Target, an AsnC/Lrp family transcriptional regulator from Paracoccaceae: MRCVFVQFRCQPGKTYEVADAIYAREVVSELYSTSGDYDLIAKVYIPEEADVGHWLTGALFDIPGISRTLTTMTFKAF

Starting binder, a nanobody (VHH): QVQLQESGGGLVQAGGSLRLSCAASGFPVSISLMGWYRQAPGKEREFVAWIFRNGRTYYADSVKGRFTISRDNAKNTVYLQMNSLKPEDTAVYYCARYALLHGGGYLYWGQGTQVTVSS

The predicted pose of the binder on its target:
């Protein structure tokens, strides 16, 4: 499994609705609201063989109310 | 208890078709993230297809346009329709279920079904 972090910018007034939908997809181990340019950050486990972009699009990015995403790839856990 | 049972493998001539089935128990496929992987002799297991909870599908480049993943929620079964088969498609095919467990993501595997494509 590969671990990535995804930040979500939500449409105004949609953050809790989007967070509930993200959580219900059962691919996110941790989900937090955040300050700054993004509203949510998620820790996502992706199969090693999968293309990250296609997998995230199928799993999460079709959720209504997402306006912007930022995916951070990881290399080593300490 | 979660169980995955593959069937439908066999011997087929190049250019032929097969439909693999994965009967699931212990969870509903209708809301599950399901996939197919394959392993050829002497090679690493490789991704073939995913079907996501929302019904979106994703395929490996080597099978795109020839293979179709689908599910029948009433039968709690996932399918892999394989058309235009080539000798390089010869492998053991595994049904997979993604699950989120304590400490991370995990794949449950079926027993596998042999597909052999003769030239």
């Amino acid at each position: 499994m590969r671990c990535v972090f995804v930040q979500f910018r939500c449409q105004p007034g949609k953050t809790y609705e989007v967070a509930d939908a993200i959580y219900a997809r059962e691919v996110v181990s941790e989900l937090y609201s955040t300050s700054g340019d993004y509203d949510l950050i998620a820790k996502v486990y992706i199969p090693e063989e999968a293309d990250v972009g296609h997998w995230l699009t199928g799993a999460l990015f079709d959720i209504p109310g997402i306006s912007r995403t930022l995916t951070t790839m990881t290399f080593k856990a300490f | 208890q979660v169980q995955l049972q593959e069937s439908g493998g066999g011997l087929v001539q190049a250019g032929g078709s097969l439909r693999l089935s994965c009967a699931a128990s212990g969870f509903p496929v209708s809301i599950s993230l399901m996939g197919w992987y394959r392993q050829a002799p002497g090679k690493e297991r490789e991704f073939v297809a995913w079907i996501f909870r929302n019904g979106r599908t994703y395929y490996a480049d080597s099978v795109k346009g020839r293979f179709t993943i689908s599910r029948d929620n009433a039968k709690n079964t996932v399918y892999l329709q394989m058309n235009s088969l080539k000798p390089e498609d010869t492998a053991v095919y595994y049904c997979a279920r993604y699950a989120l467990l304590h400490g991370g993501g995990y794949l449950y595997w079926g027993q596998g079904t042999q597909v052999t494509v003769s030239s």

The site centres on the target's Val27, Tyr45, Pro47 and Trp55, a largely hydrophobic patch bordered by charged residues such as Arg25, Glu26, Glu49 and Asp62. The nanobody meets it with all three binding loops (CDR1, CDR2 and CDR3) and with framework Tyr37. Residues are numbered sequentially along each chain, not by an antibody scheme. All structures and changes in binding here come from computation, not measurement.

## Candidate 1: Y98I

In CDR3, Tyr98 lies against target Met1, Val27, Tyr45, Pro47 and Trp55 and hydrogen-bonds to the Tyr45 backbone. Isoleucine gives a predicted loss against the starting baseline. No reliable pose emerges, but a shorter side chain without a hydroxyl probably cannot span this patch.

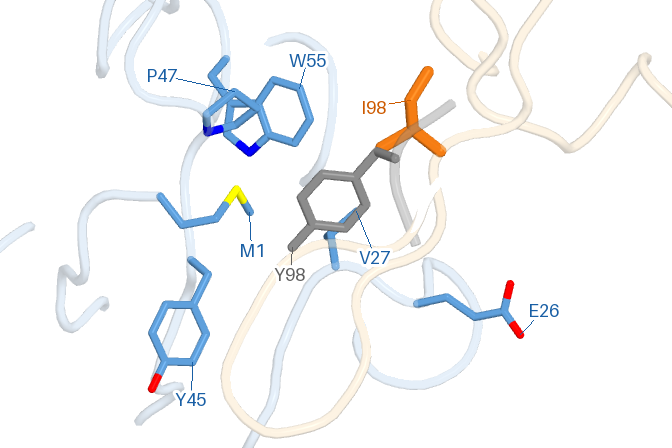
Y98I near target Val27, Tyr45 and Trp55, with the old side chain gray, the new one orange and target residues blue. Throughout, dashed lines are the polar contacts of just the one model drawn; the discussion ignores those that don't recur across predictions.

## Candidate 2: W50M, R56Q

Both mutations fall in CDR2, where Trp50 touches target Pro47 and Arg56 touches target Gly58. The pair brings a predicted loss. The binder's placement is uncertain. Losing an aromatic ring against proline may matter, though either mutation could be responsible.

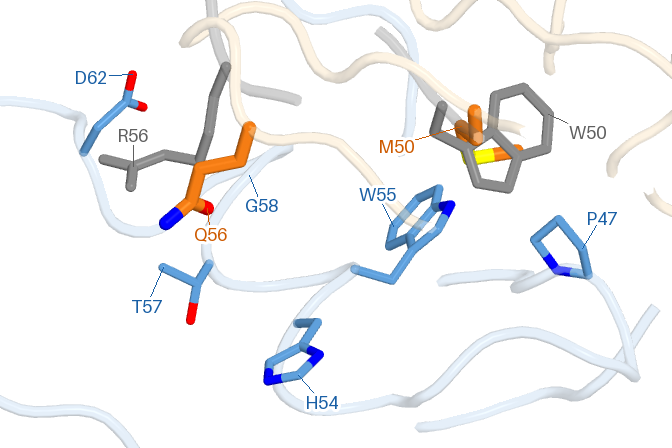
W50M and R56Q, with target Pro47, Trp55 and Gly58.

## Candidate 3: Y58L, Y98F, L107Y

Tyr58 in CDR2 rests on target Asp51 and His54. In CDR3, Tyr98 covers the central patch and Leu107 meets target Met1. The predicted loss is large, with no dependable pose. Phenylalanine lacks tyrosine's hydrogen-bonding hydroxyl, but that cost cannot be separated from the other changes.

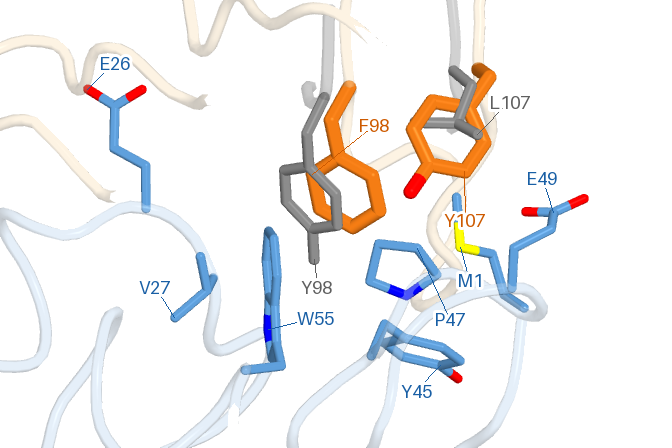
Y98F and L107Y beside target Met1, Tyr45 and Pro47.

## Candidate 4: L33T

Leu33 in CDR1 sits against target Val27 and Trp55. Predicted binding is essentially unchanged, and the baseline stays. Thr33 makes no lasting contact, while binder Arg56 picks up target Asp62, which may offset the missing hydrophobic packing.

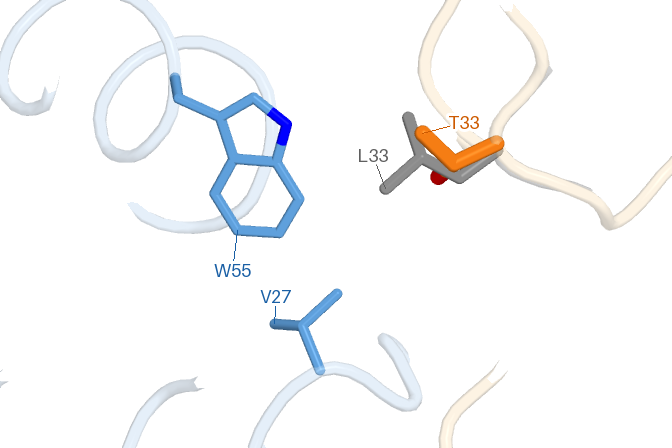
L33T next to target Val27 and Trp55.

## Candidate 5: L33Q, Y98L, L100V

Binder Leu33, Tyr98 and Leu100 all touch target Val27, with Leu100 of CDR3 running along the target from Glu26 to Ser29. A predicted loss follows. The complex cannot be modelled with confidence; one polar replacement and two smaller side chains plausibly thin the hydrophobic cover.

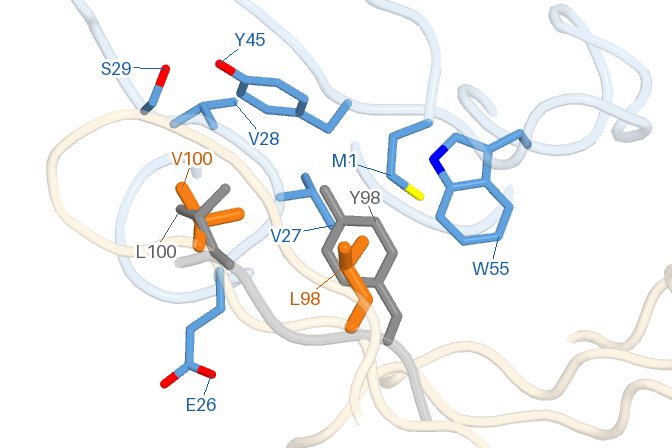
Y98L and L100V, with target Glu26 to Ser29, Tyr45 and Trp55.

## Candidate 6: R53G, G104N

Arg53 in CDR2 hydrogen-bonds to the target's Ala24 backbone, leans on its Arg25 and forms a salt bridge with its Glu26. Gly104 in CDR3 only grazes target Tyr45. Together the mutations give a predicted gain and become the baseline.

Gly53 has no steady partner, but Asn104 hydrogen-bonds to target Tyr45, and the backbone of binder Gly103 bonds to target Ser29. These CDR3 bonds may outweigh the lost arginine contacts.

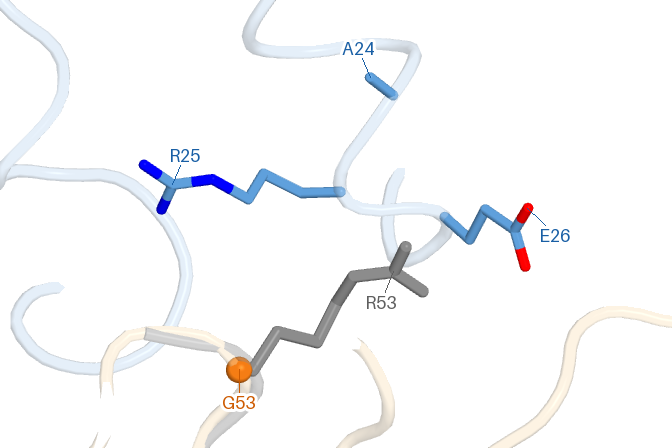
R53G beside target Ala24, Arg25 and Glu26.

## Candidate 7: F52Y, G103V

Phe52 in CDR2 presses against target Trp55, Gly58 and Ala59, while Gly103 holds the backbone bond to target Ser29. The result is a predicted loss, without a trustworthy pose. The added hydroxyl may crowd the target helix, or valine may restrict the CDR3 backbone.

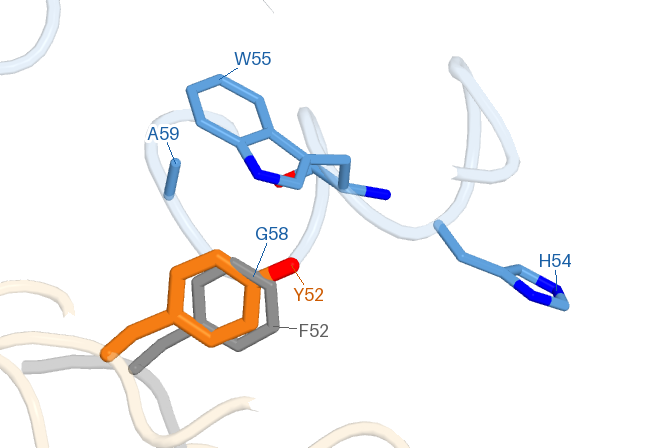
F52Y with target His54, Trp55, Gly58 and Ala59.

## Candidate 8: G53R, L101K, Y106V

Neither Gly53 nor CDR3's Leu101 has a steady target contact, and Tyr106 just brushes target Met1. This set yields a predicted gain, and all three mutations enter the baseline.

The restored Arg53 lies against target Arg25, Lys101 stays free, and Val106 still only brushes target Met1. Elsewhere, binder Leu33 regains target Val27, binder Tyr98 regains target Pro47, and binder Trp50 shifts from that proline to target Trp55. Hydrogen bonds to target Gly58 and Ser29 disappear. Better central packing may explain the gain, but no single mutation can take the credit.

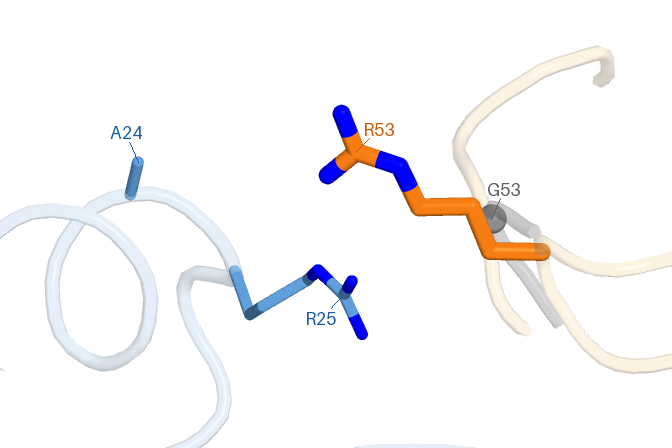
G53R near target Ala24 and Arg25.

## Candidate 9: R53P

Binder Arg53 now rests on target Arg25. Replacing it with proline produces a predicted loss. Pro53 keeps no stable contact, and its ring may also constrain CDR2 in a way that the earlier glycine does not.

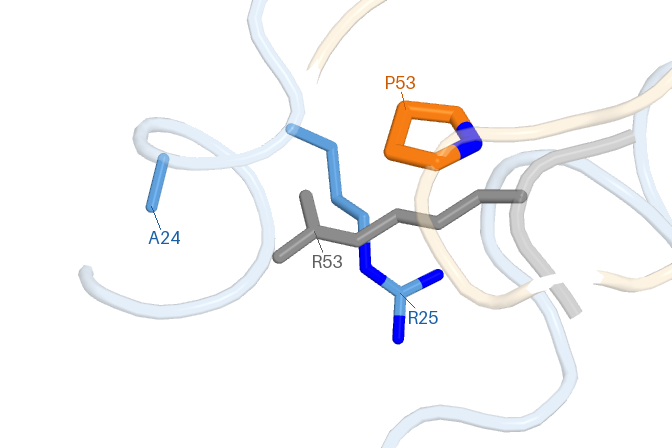
R53P alongside target Ala24 and Arg25.

## Candidate 10: N104D

Binder Asn104 both touches and hydrogen-bonds to target Tyr45. The prediction is about level, so the baseline keeps asparagine. Asp104 preserves both interactions, suggesting that a similar shape serves here with or without a negative charge.

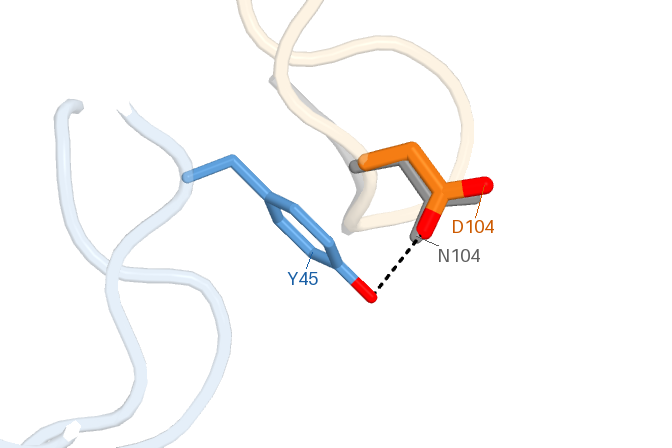
N104D beside target Tyr45.

## Candidate 11: F52D, G105F

Binder Phe52 contacts target Trp55 and Gly58, and Gly105 in CDR3 skims target Met1 and Tyr45. A large predicted loss results, and the pose is unresolved. Burying a carboxylate against tryptophan is probably costly, and a phenyl ring may not fit where glycine sits.

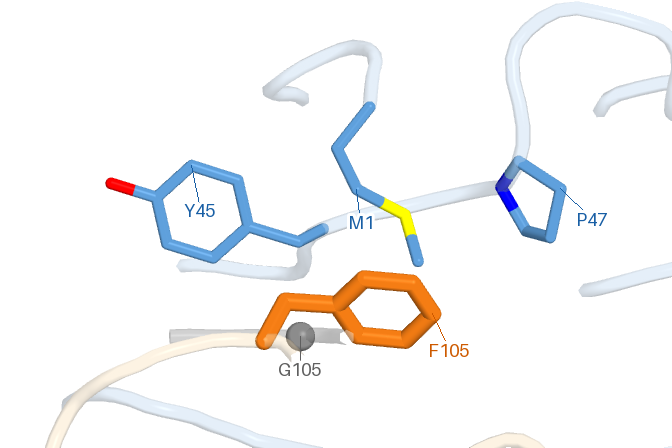
G105F overlaid on the baseline pose, with target Met1, Tyr45 and Pro47.

## Candidate 12: F52L, Y98M, N104D

Binder Phe52 and Tyr98 both meet target Trp55, while Asn104 bonds to target Tyr45. This candidate suffers a large predicted loss and has no credible pose. Since N104D alone is neutral, removal of one or both aromatic rings is the likelier cause.

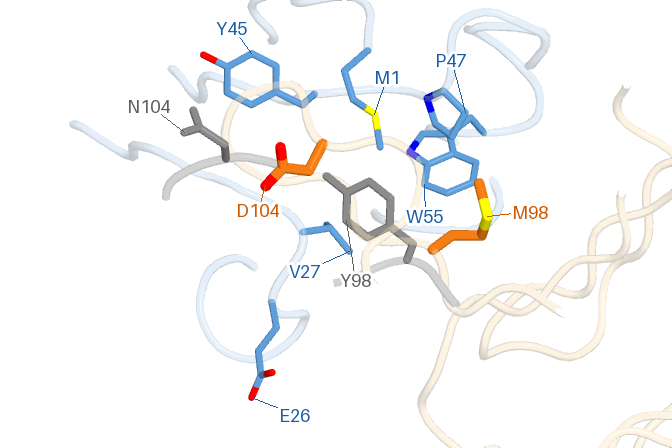
Y98M and N104D overlaid on the baseline pose, near target Val27, Tyr45 and Trp55.

## Candidate 13: R53Y, L100Y, N104K

In the baseline, Arg53 touches target Arg25, Leu100 touches target Glu26 and Val27, and Asn104 bonds to target Tyr45. The combination comes out as a predicted loss.

Tyr53 nevertheless hydrogen-bonds to the target backbone at Arg25, and Tyr100 does so at Val27, Val28 and Ser29. Lys104 stays against target Tyr45 but loses the hydrogen bond. These mostly richer contacts do not explain the outcome.

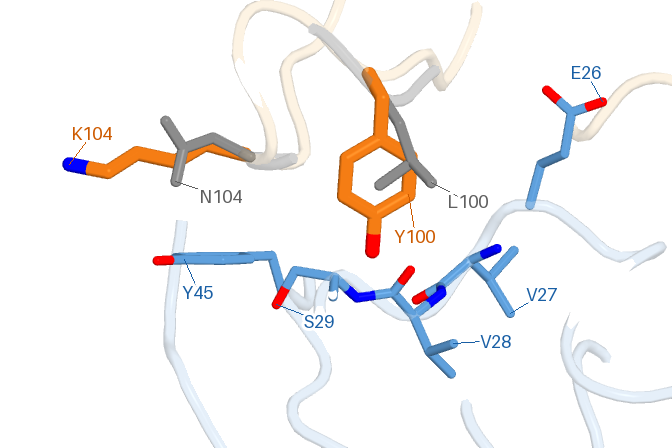
L100Y and N104K, with target Glu26 to Ser29 and Tyr45.

## Candidate 14: L33W, Y58R

Binder Leu33 nestles against target Val27 and Trp55, and Tyr58 against target Asp51 and His54. Changing both causes a large predicted loss. With no firm pose, the reasons are tentative: tryptophan may overfill the central space, and arginine may be a poor substitute for a flat ring.

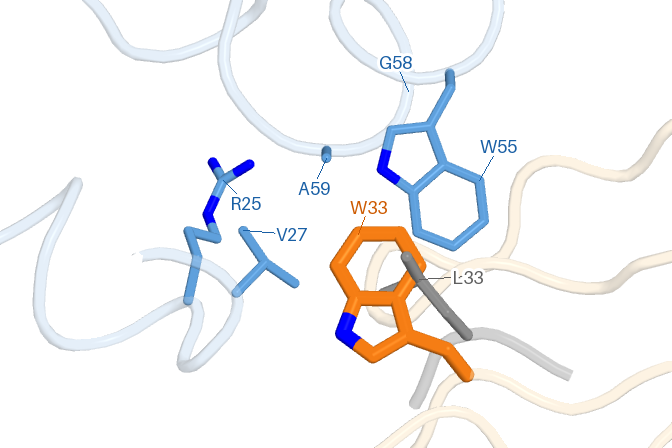
L33W among target Val27, Trp55 and Ala59.

## Candidate 15: Y58R, G105S

Binder Tyr58 covers target Asp51 and His54, while Gly105 lightly meets target Met1 and Tyr45. Again the predicted loss is large and the placement uncertain. Sharing Y58R with the previous candidate casts suspicion on that mutation, although neither isolates it.

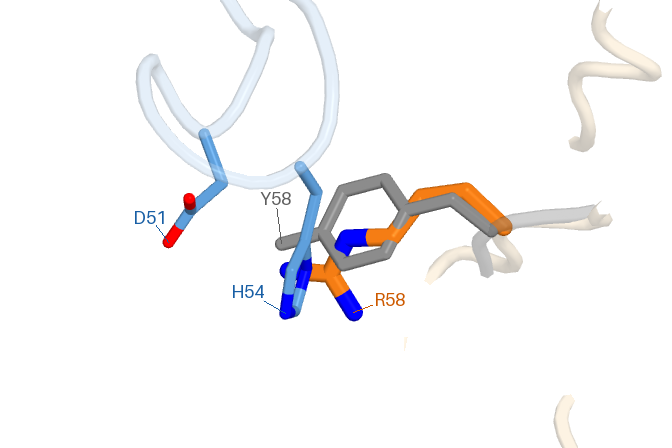
Y58R next to target Asp51 and His54.

## Candidate 16: L33I

Binder Leu33, against target Val27 and Trp55, is exchanged for its isomer. The predicted gain is large, and Ile33 joins the baseline.

Isoleucine touches the same residues. Around it, binder Trp50, Asn54 and Arg56 add contacts with target Pro47, Asp62 and Thr57, respectively, while binder Asn104 lets go of target Tyr45. Branching nearer the backbone, with hydrophobic bulk retained, may seat CDR2 better. Threonine shares that branching but is smaller and polar.

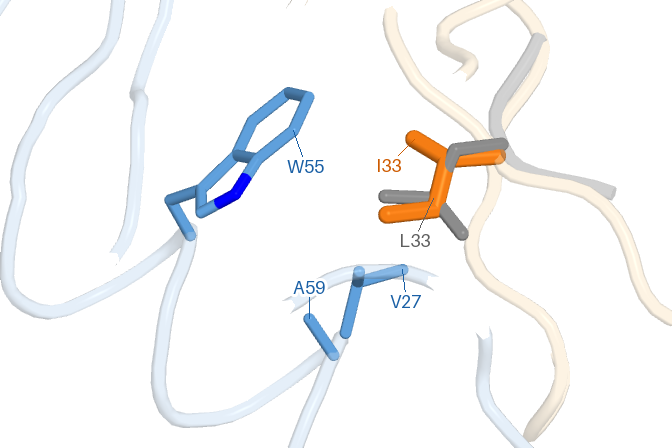
L33I with target Val27, Trp55 and Ala59.

## Candidate 17: F52S, R56H, Y98L

Binder Phe52 lies on target Trp55, Gly58 and Ala59, Arg56 meets target Thr57, and Tyr98 spans the central patch. The three mutations lead to a large predicted loss. No convincing pose remains, plausibly because both rings flanking target Trp55 are gone.

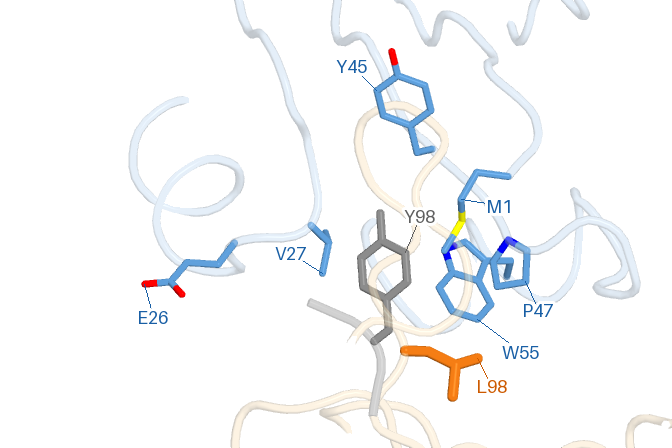
Y98L overlaid on the baseline pose, with target Val27, Tyr45, Pro47 and Trp55.

## Candidate 18: I33P, G103D

Binder Ile33 contacts target Val27 and Trp55, and Gly103 scarcely reaches target Ser29 and Tyr45. The pair registers a predicted loss. Both new residues keep those contacts, and hydrogen bonds to target Ala24 and Tyr45 return, so the contacts offer no explanation. Strain in either loop is possible.

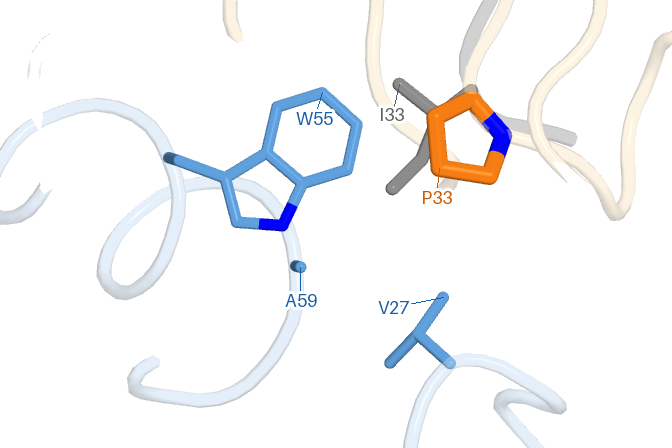
I33P beside target Val27, Trp55 and Ala59.

## Candidate 19: N54Y

Asn54 in CDR2 rests against target Asp62. Tyrosine here brings a predicted loss. Tyr54 meets target Arg25 instead, and despite some new contacts elsewhere, binder Ile33 loses target Val27 and binder Tyr37 loses target Glu49. The larger ring may shift the whole nanobody.

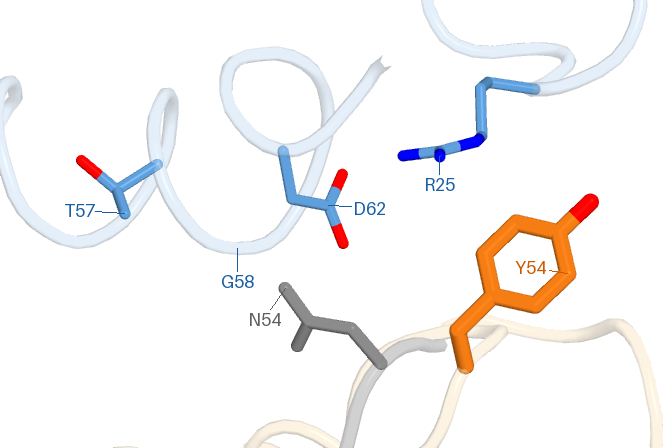
N54Y with target Arg25, Thr57, Gly58 and Asp62.

## The resulting design

Candidate 16 is the best overall, with a confidently modelled interface and a large predicted gain over the start. It carries L33I, L101K, G104N and Y106V, with position 53 back to its original arginine.

Final sequence: QVQLQESGGGLVQAGGSLRLSCAASGFPVSISIMGWYRQAPGKEREFVAWIFRNGRTYYADSVKGRFTISRDNAKNTVYLQMNSLKPEDTAVYYCARYALKHGNGVLYWGQGTQVTVSS

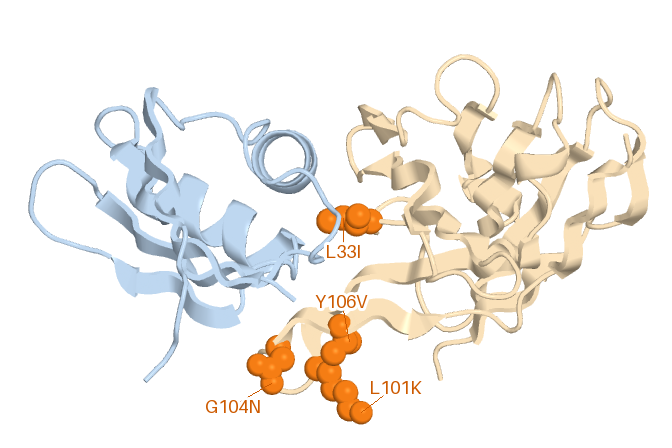
The whole final complex, with the target pale blue, the binder pale orange and side chains that differ from the start as orange spheres.

## What this target wants

The predictions favor close hydrophobic and aromatic packing around target Val27, Pro47 and Trp55. On the binder, that means isoleucine at 33, the clearest single improvement, and tyrosine at 98, which spans the patch and bonds to the target's Tyr45 backbone. They also favor keeping binder Trp50, Phe52 and Tyr58, although that evidence comes from combined mutations.

Around this core, the favored design places binder Tyr37 and Phe47 on target Glu49, binder Leu100 along target Glu26 to Val28, and binder Leu107 on target Met1. Compact Asn54 is preferred to tyrosine, and Arg53 to proline, even with the like charge of target Arg25 nearby. Binder position 104 accepts asparagine or aspartate in the one background where they are compared.

The predictions argue against shrinking the binder's central aromatics or replacing them with charged residues. More tentatively, they discourage tryptophan or proline at 33 and added side chains at Gly103 and Gly105. Extra hydrogen bonds at the rim do not reliably improve predicted binding, and the fit of the core appears to matter more.